Researcher: The target is a DUF1659 domain-containing protein from Bacillales, possibly a single domain of it: MNPFVFQSATMTVFYQAGVDEHGEPVVKGTTYRNLVNTVTGAQIQTVAQALVGLTDFAYIESVKTQKDLIGV

The starting nanobody, numbered sequentially along its chain like the target, is: QVQLQESGGGLVQAGGSLRLSCAASGITHDILLTAWYRQTPGKQRERIAIILGVGITAYVDSVKGRFTISRDDAKNTMYLQMNSLIPEDTAVYYCNLELYEGDRLLEFWGRGTQVTVSS

The two are predicted to dock like this:
């Protein structure tokens, strides 16, 4: 079994930043880098909702992207 | 037990500056975020600035560019530098801290400090 060795993680926070001229939602994403290996989904959601909550935008979801080295 | 104590509030003329401090004691877990809130009479408390455990900061539009949140980890103290103050900034300002104890999110509040901006 090849162990995963943590390299890096980011989170991308998606939110509705308004509506377009046709009344359709405008969805944007903001990426935050340097997540630690031990971050949990609950922690990501709490932080992401706090960040979006400082705006008039509506929170949608967050995606964690993790890069691992598969060693020898 | 985590305790938060704000200081640095007071009366200031419009255009002036104040620096609020929030001293924390009893912290035994990593901090997820700390925040400043403010409240005017008859309105709900609003979160106006946050600083995450990793150092990322964010602000509501009404204070962006005028207020700066920061912290000194050696002193367990968070700050809010408030510049270019306007009468609409008059409020009680509260320090807030969130952390995890296991899988439980815990939230702590200071008692608040009054900021009054005269025109």
């Amino acid at each position: 079994m090849n162990p995963f060795v943590f390299q890096s993680a980011t989170m991308t926070v998606f939110y509705q930043a308004g509506v377009d001229e046709h009344g359709e939602p405008v969805v944007k994403g903001t990426t935050y880098r340097n997540l630690v290996n031990t971050v949990t989904g609950a922690q990501i959601q709490t932080v992401a909702q706090a960040l979006v909550g400082l705006t008039d935008f509506a929170y949608i979801e967050s995606v964690k992207t993790q890069k691992d080295l598969i060693g020898v | 037990q985590v305790q938060l104590q704000e200081s640095g509030g007071g009366l200031v003329q419009a255009g002036g500056s104040l620096r609020l401090s929030c001293a924390a004691s009893g912290i035994t877990h990593d901090i997820l975020l700390t925040a400043w809130y403010r409240q005017t009479p008859g309105k709900q408390r609003e979160r106006i600035a946050i600083i995450l455990g990793v150092g990322i900061t964010a602000y509501v539009d009404s204070v962006k560019g005028r207020f700066t949140i920061s912290r000194d980890d050696a002193k367990n103290t968070m700050y809010l530098q408030m510049n270019s103050l306007i009468p609409e900034d008059t409020a009680v300002y509260y320090c807030n801290l969130e952390l995890y104890e296991g899988d439980r999110l815990l939230e702590f509040w200071g008692r608040g400090t009054q900021v009054t901006v005269s025109s």

Every structure and binding verdict here comes from computation, with no experimental measurement behind it.

What do the binder replacements H29F and E101D do together?

Modeller: The mutant scores far below the starting design. Neither His29 in CDR1 nor Glu101 in CDR3 has a steady target contact, yet the mutant has no reliable pose. The contacts don't explain this.

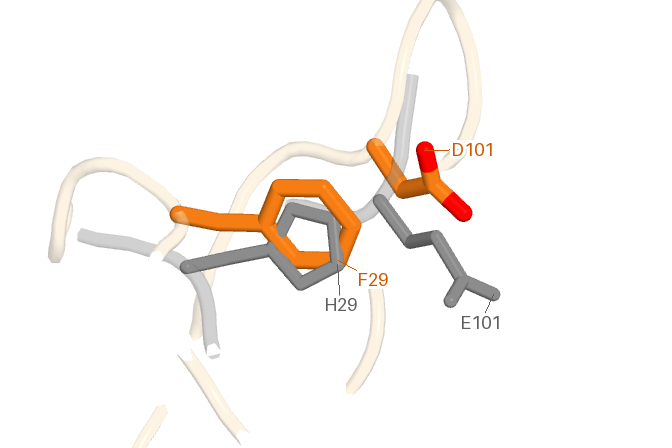
H29F and E101D, with no target residue near enough to draw; close-ups show old side chains in gray, new ones in orange and target residues in blue. In every panel, a dashed line is a polar contact in that particular model; the text follows the consensus of the predictions, so the two can differ.

Researcher: What about I56A in CDR2?

Modeller: Predicted binding is improved, and this becomes the parent sequence, the basis for further replacements. Alanine packs against target Tyr32 as isoleucine does, while binder Leu52 gains contact with target Leu51. Removing the branched side chain may let the loop settle differently.

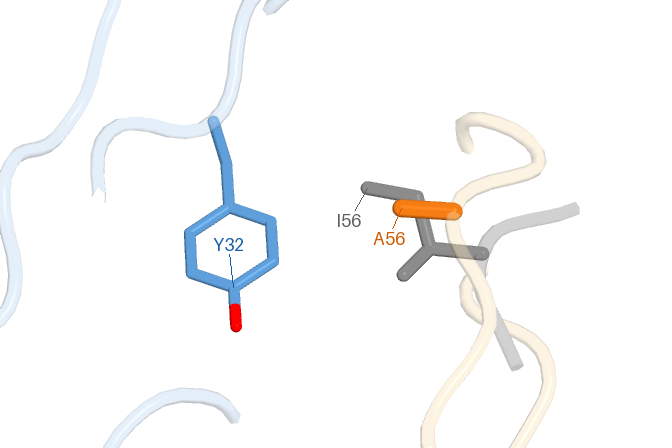
I56A beside target Tyr32.

Researcher: And Y100L in CDR3?

Modeller: It is expected to be a much weaker binder. The parent's Tyr100 rests against target Ala42 and Gln43 and hydrogen-bonds to Thr46, all on a helix. With leucine, no dependable pose emerges. It lacks both the flat ring and the hydroxyl, so either could matter.

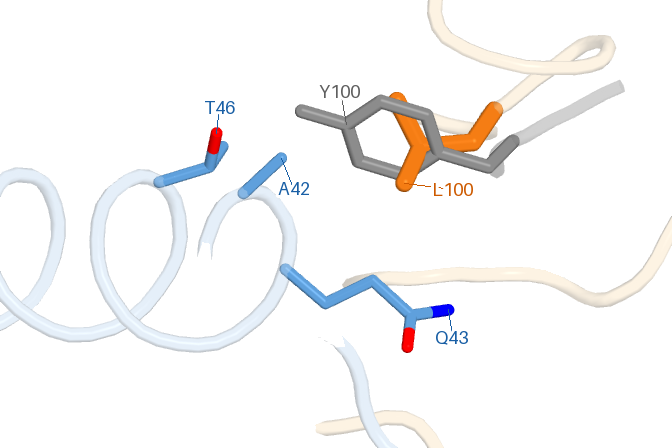
Y100L with target Ala42, Gln43 and Thr46.

Researcher: How does the combination of L32V, Y59V and L105P fare?

Modeller: The predicted effect is strongly negative. In the parent, Leu32 in CDR1 lies against target Gln43, Thr46 and Val47, Leu105 in CDR3 meets Thr46, and Tyr59 in CDR2 grazes Leu54. The mutant's placement is uncertain. Valine shortens the reach and proline constrains the backbone, but the individual effects can't be separated.

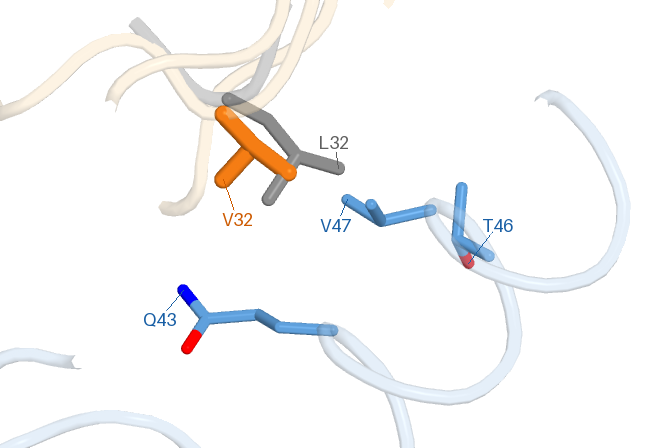
L32V with target Gln43, Thr46 and Val47.

Researcher: What happens with I50K and A58G in CDR2?

Modeller: Predicted binding is sharply reduced. Binder Ile50 packs against target Ala50 and Leu54, while binder Ala58 brushes Leu51 and Leu54. No convincing complex is predicted for the mutant. Lysine's charge plausibly suits this nonpolar patch poorly, though glycine could also loosen the backbone.

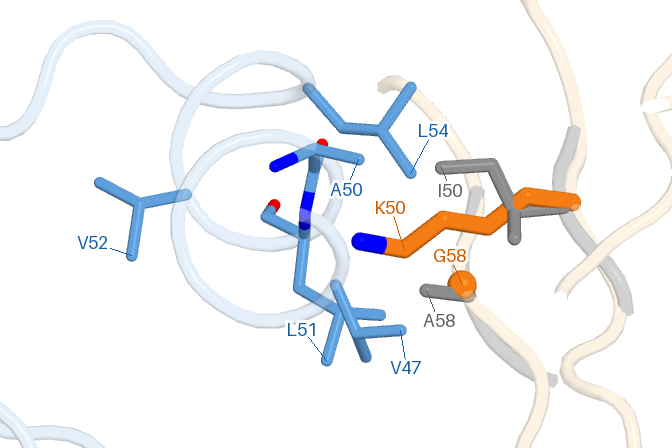
I50K and A58G, overlaid on the earlier pose, with target Val47, Ala50, Leu51, Val52 and Leu54.

Researcher: What does A56M give?

Modeller: A mutant far inferior by the score. The parent's alanine touches target Tyr32, whereas methionine leaves the pose unresolved. Its flexible chain may fit poorly here, but the contacts offer no firm explanation.

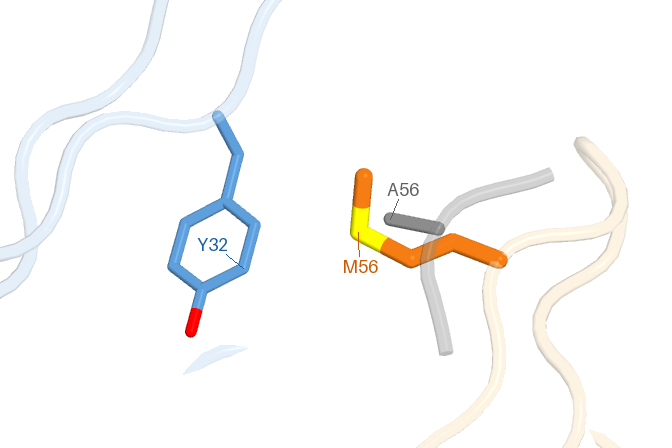
A56M beside target Tyr32.

Researcher: And A58D with Y59D?

Modeller: This pair scores far below the parent sequence. Binder Ala58 skims target Leu51 and Leu54, and binder Tyr59 skims Leu54; the mutant can't be placed with confidence. Two negative charges beside leucines could be costly, since carboxylates give up their water reluctantly.

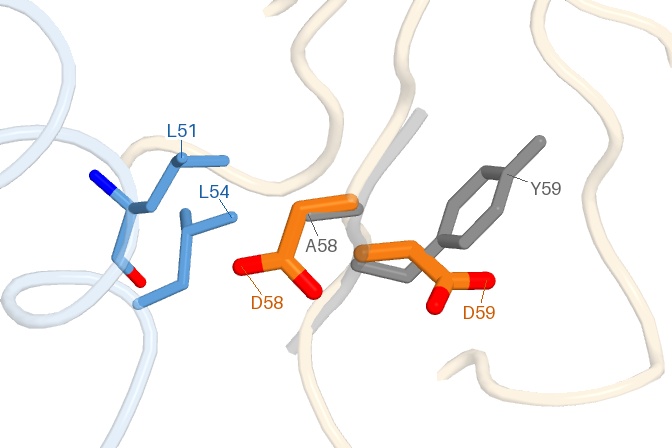
A58D and Y59D, overlaid on the earlier pose, with target Leu51 and Leu54.

Researcher: How about L52I with Y100F?

Modeller: This mutant is expected to be a stronger binder and becomes the parent sequence. Binder Ile52 keeps leucine's contacts with target Val47 and Leu51, and binder Leu33 now reaches Val47. Phe100 still rests on target Ala42 and Gln43, without the hydrogen bond to Thr46. That bond therefore looks dispensable, and the ring is probably what Y100L lacks. Neither replacement can take sole credit.

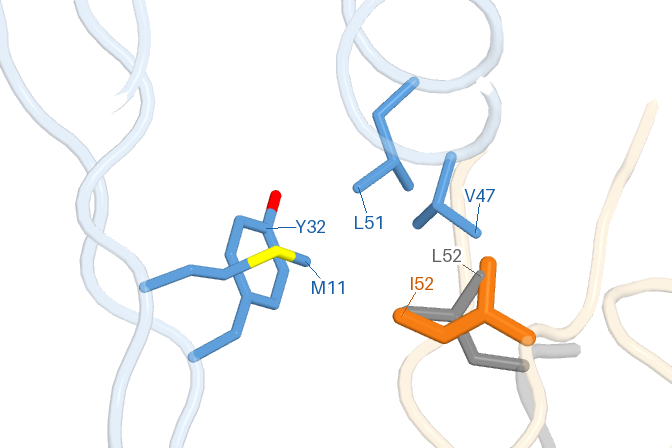
L52I with target Met11, Tyr32, Val47 and Leu51.

Researcher: What is the result of L33Q and A58V?

Modeller: Predicted binding is greatly reduced. The parent's Leu33 in CDR1 meets target Val47, and its Ala58 lightly touches Leu51 and Leu54. The mutant lacks a trustworthy pose. Glutamine puts a polar amide where there was hydrophobic packing, and valine may crowd its neighbours; either could be responsible.

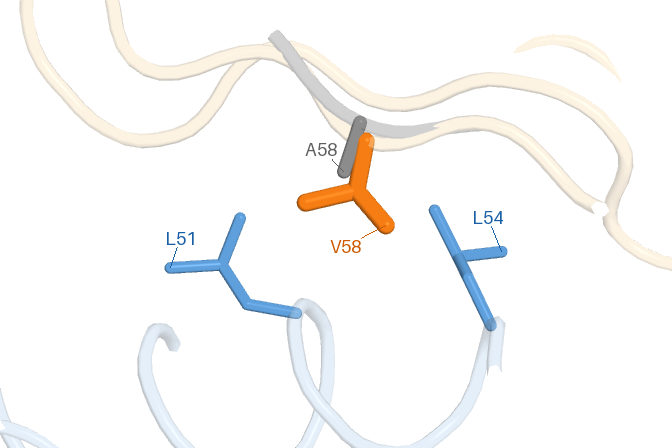
A58V, overlaid on the earlier pose, with target Leu51 and Leu54.

Researcher: And L105I alone?

Modeller: The predicted effect is heavily negative. Binder Leu105 packs against target Thr46, but isoleucine yields no settled pose. The two are isomers, which suggests that shape matters: isoleucine branches closer to the backbone.

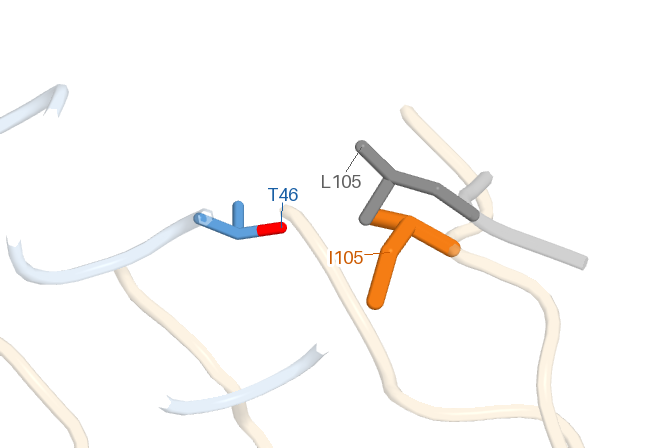
L105I, overlaid on the earlier pose, with target Thr46.

Researcher: What about I52L, F100Y and L106E?

Modeller: The mutant is inferior by the score, so the parent sequence stays. Binder Tyr100 keeps the ring's packing and hydrogen-bonds to target Thr46 and the backbone of Ala42. However, binder Leu52 holds target Val47 without Leu51, and binder Leu33 loses Val47. Binder position 106 has no steady contact either way. The added hydrogen bonds apparently don't offset the lost packing, though the new charge could contribute too.

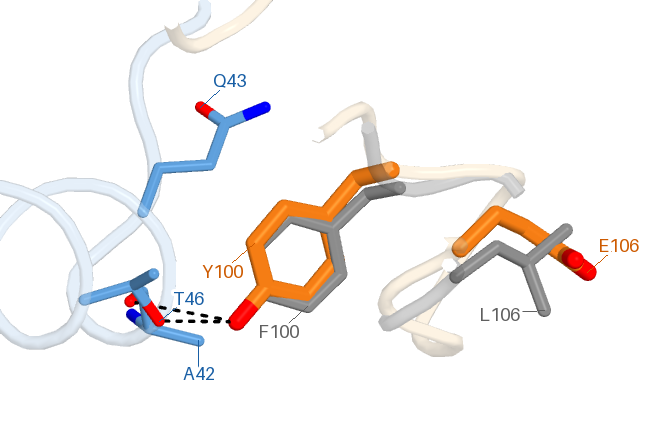
F100Y and L106E with target Ala42, Gln43 and Thr46.

Researcher: How do I52F, A56W and Y59S fare together?

Modeller: They score above the parent sequence, and all three are carried forward. Binder Phe52 keeps target Val47 and Leu51 and adds Met11 and Tyr32, spanning helix and strands. Binder Trp56 keeps target Tyr32, adds packing on Arg33 and hydrogen-bonds to its backbone. Ser59, like the tyrosine it replaces, only grazes target Leu54.

Elsewhere, binder Val54 gains target Asn34, and framework Arg47 picks up target Ala50. The broad rings plausibly cover more surface, but this mutant alone can't divide the credit.

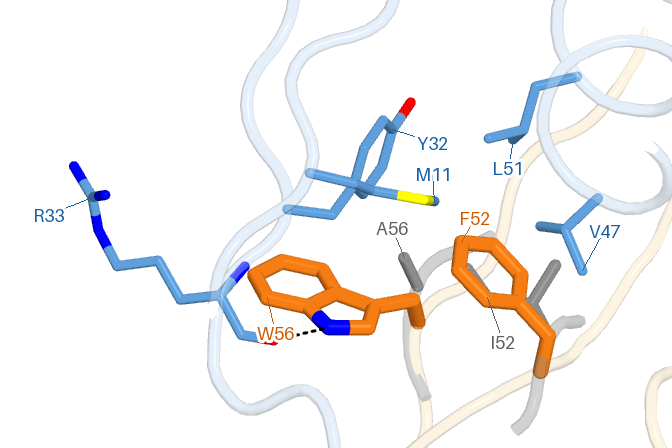
I52F and A56W with target Met11, Tyr32, Arg33, Val47 and Leu51.

Researcher: What do F52I, V54T and A58G do?

Modeller: The mutant is expected to be a far weaker binder. Of phenylalanine's four target partners, Ile52 retains only Val47. Binder Thr54 just brushes target Asn34, where valine packs, and Gly58 keeps only a faint touch on target Leu54. Binder Arg47 also loses target Leu54, and Trp56 stops packing on target Arg33.

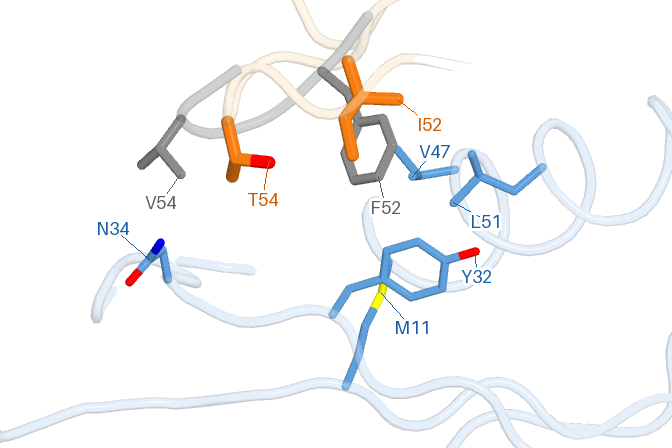
F52I and V54T with target Met11, Tyr32, Asn34, Val47 and Leu51.

Researcher: And F52I with V54T, leaving Ala58 in place?

Modeller: Predicted binding is again greatly reduced, so the drop doesn't require glycine. Binder Ile52 loses target Met11, Tyr32 and Leu51, keeping Val47, and the more polar Thr54 hardly meets target Asn34.

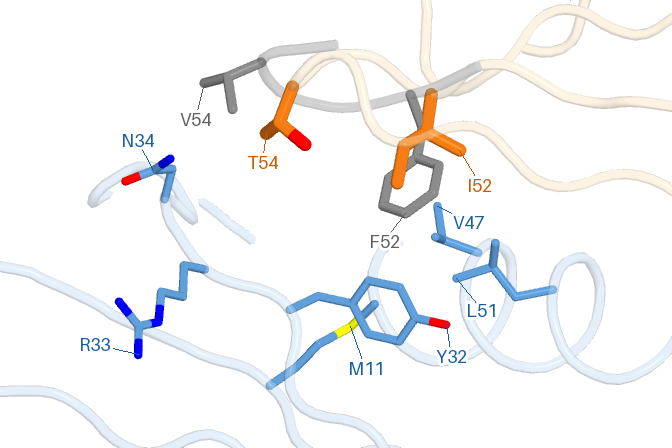
F52I and V54T with target Met11, Tyr32, Arg33, Asn34, Val47 and Leu51.

Researcher: What does W56A do by itself?

Modeller: It scores below the parent sequence. Tryptophan's packing on target Tyr32 and Arg33 and its backbone hydrogen bond disappear, leaving alanine with no steady contact. Tryptophan thus contributes in this background. Since alanine earlier outscores both isoleucine and methionine, bulk alone is unlikely to be the reason; the flat ring and hydrogen bond may be.

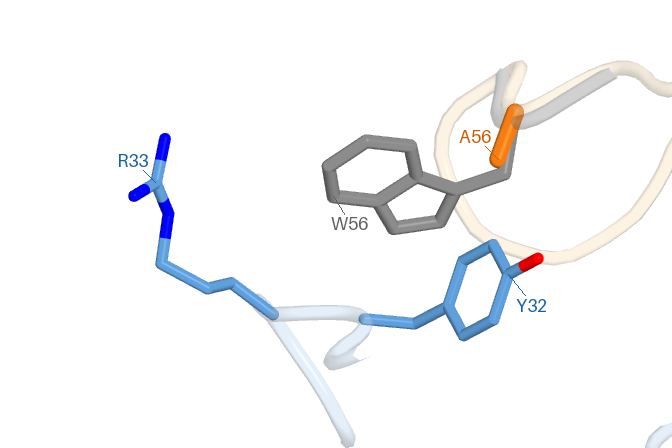
W56A with target Tyr32 and Arg33.

Researcher: And F52I by itself?

Modeller: The predicted effect is large and negative. Isoleucine keeps target Val47 and Leu51 but misses Met11 and Tyr32, and binder Leu33 loses Val47. This isolates phenylalanine's contribution, probably its reach from the helix to the strands.

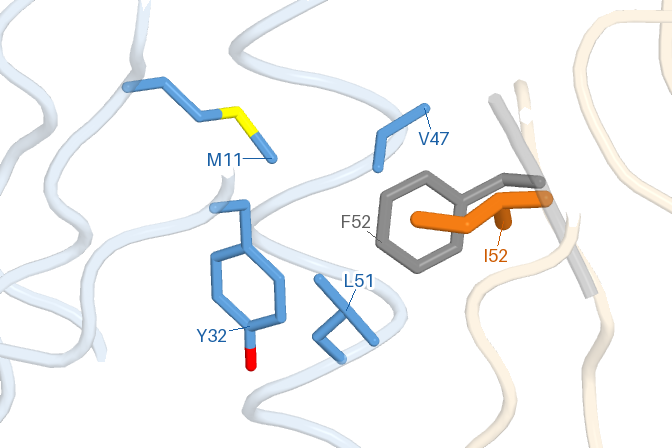
F52I with target Met11, Tyr32, Val47 and Leu51.

Researcher: What about T34M in CDR1 together with F52I?

Modeller: By the score, it is far inferior to the parent sequence. Binder position 34 has no steady contact as threonine or methionine, and Ile52 again meets only target Val47 and Leu51. Binder Trp56 gains target Met11 and Leu35, but binder Leu33 loses Val47 and Val54 loses Asn34. Methionine doesn't appear to compensate for the missing ring.

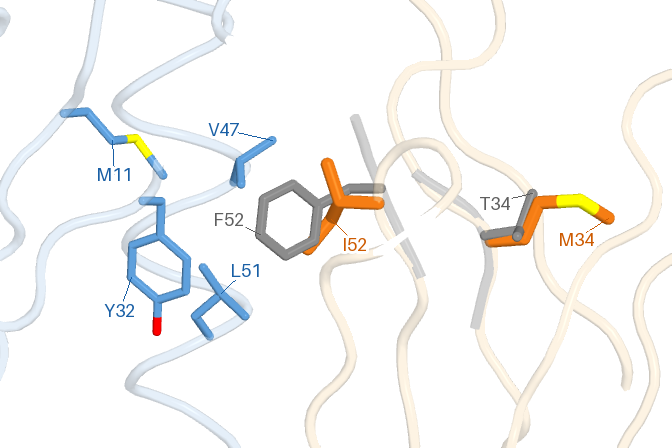
F52I and T34M with target Met11, Tyr32, Val47 and Leu51.

Researcher: Which design is best overall?

Modeller: The one carrying L52F, I56W, Y59S and Y100F relative to the start. It scores far above the starting design, with moderate confidence in its predicted interface.

Its sequence is: QVQLQESGGGLVQAGGSLRLSCAASGITHDILLTAWYRQTPGKQRERIAIIFGVGWTASVDSVKGRFTISRDDAKNTMYLQMNSLIPEDTAVYYCNLELFEGDRLLEFWGRGTQVTVSS

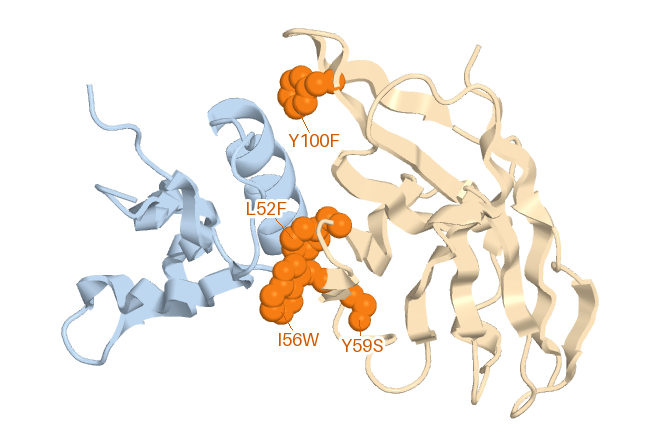
The whole final complex, with the target pale blue, the binder pale orange and side chains differing from the start as orange spheres.

Researcher: What does this target want from a binder?

Modeller: The predictions favor mostly hydrophobic coverage of the target helix from Ala42 to Leu54. Binder Leu32, Leu33 and Leu105 cover its Gln43, Thr46 and Val47, while Ile50 and framework Arg47 and Val60 cover the end around Leu54. Binder position 100 favors an aromatic ring against target Ala42 and Gln43, with no hydroxyl required.

The best-supported gains extend onto the target's strands: binder Phe52 reaches Met11 and Tyr32, and Trp56 meets Tyr32 and Arg33, with binder Val54 alongside on target Asn34.

The predictions argue against isoleucine in place of binder Phe52 or Leu105, leucine at 100, and methionine at 56. Charged or polar replacements at binder positions 33, 50 and 58 also look unfavorable, though that evidence comes only from combined replacements.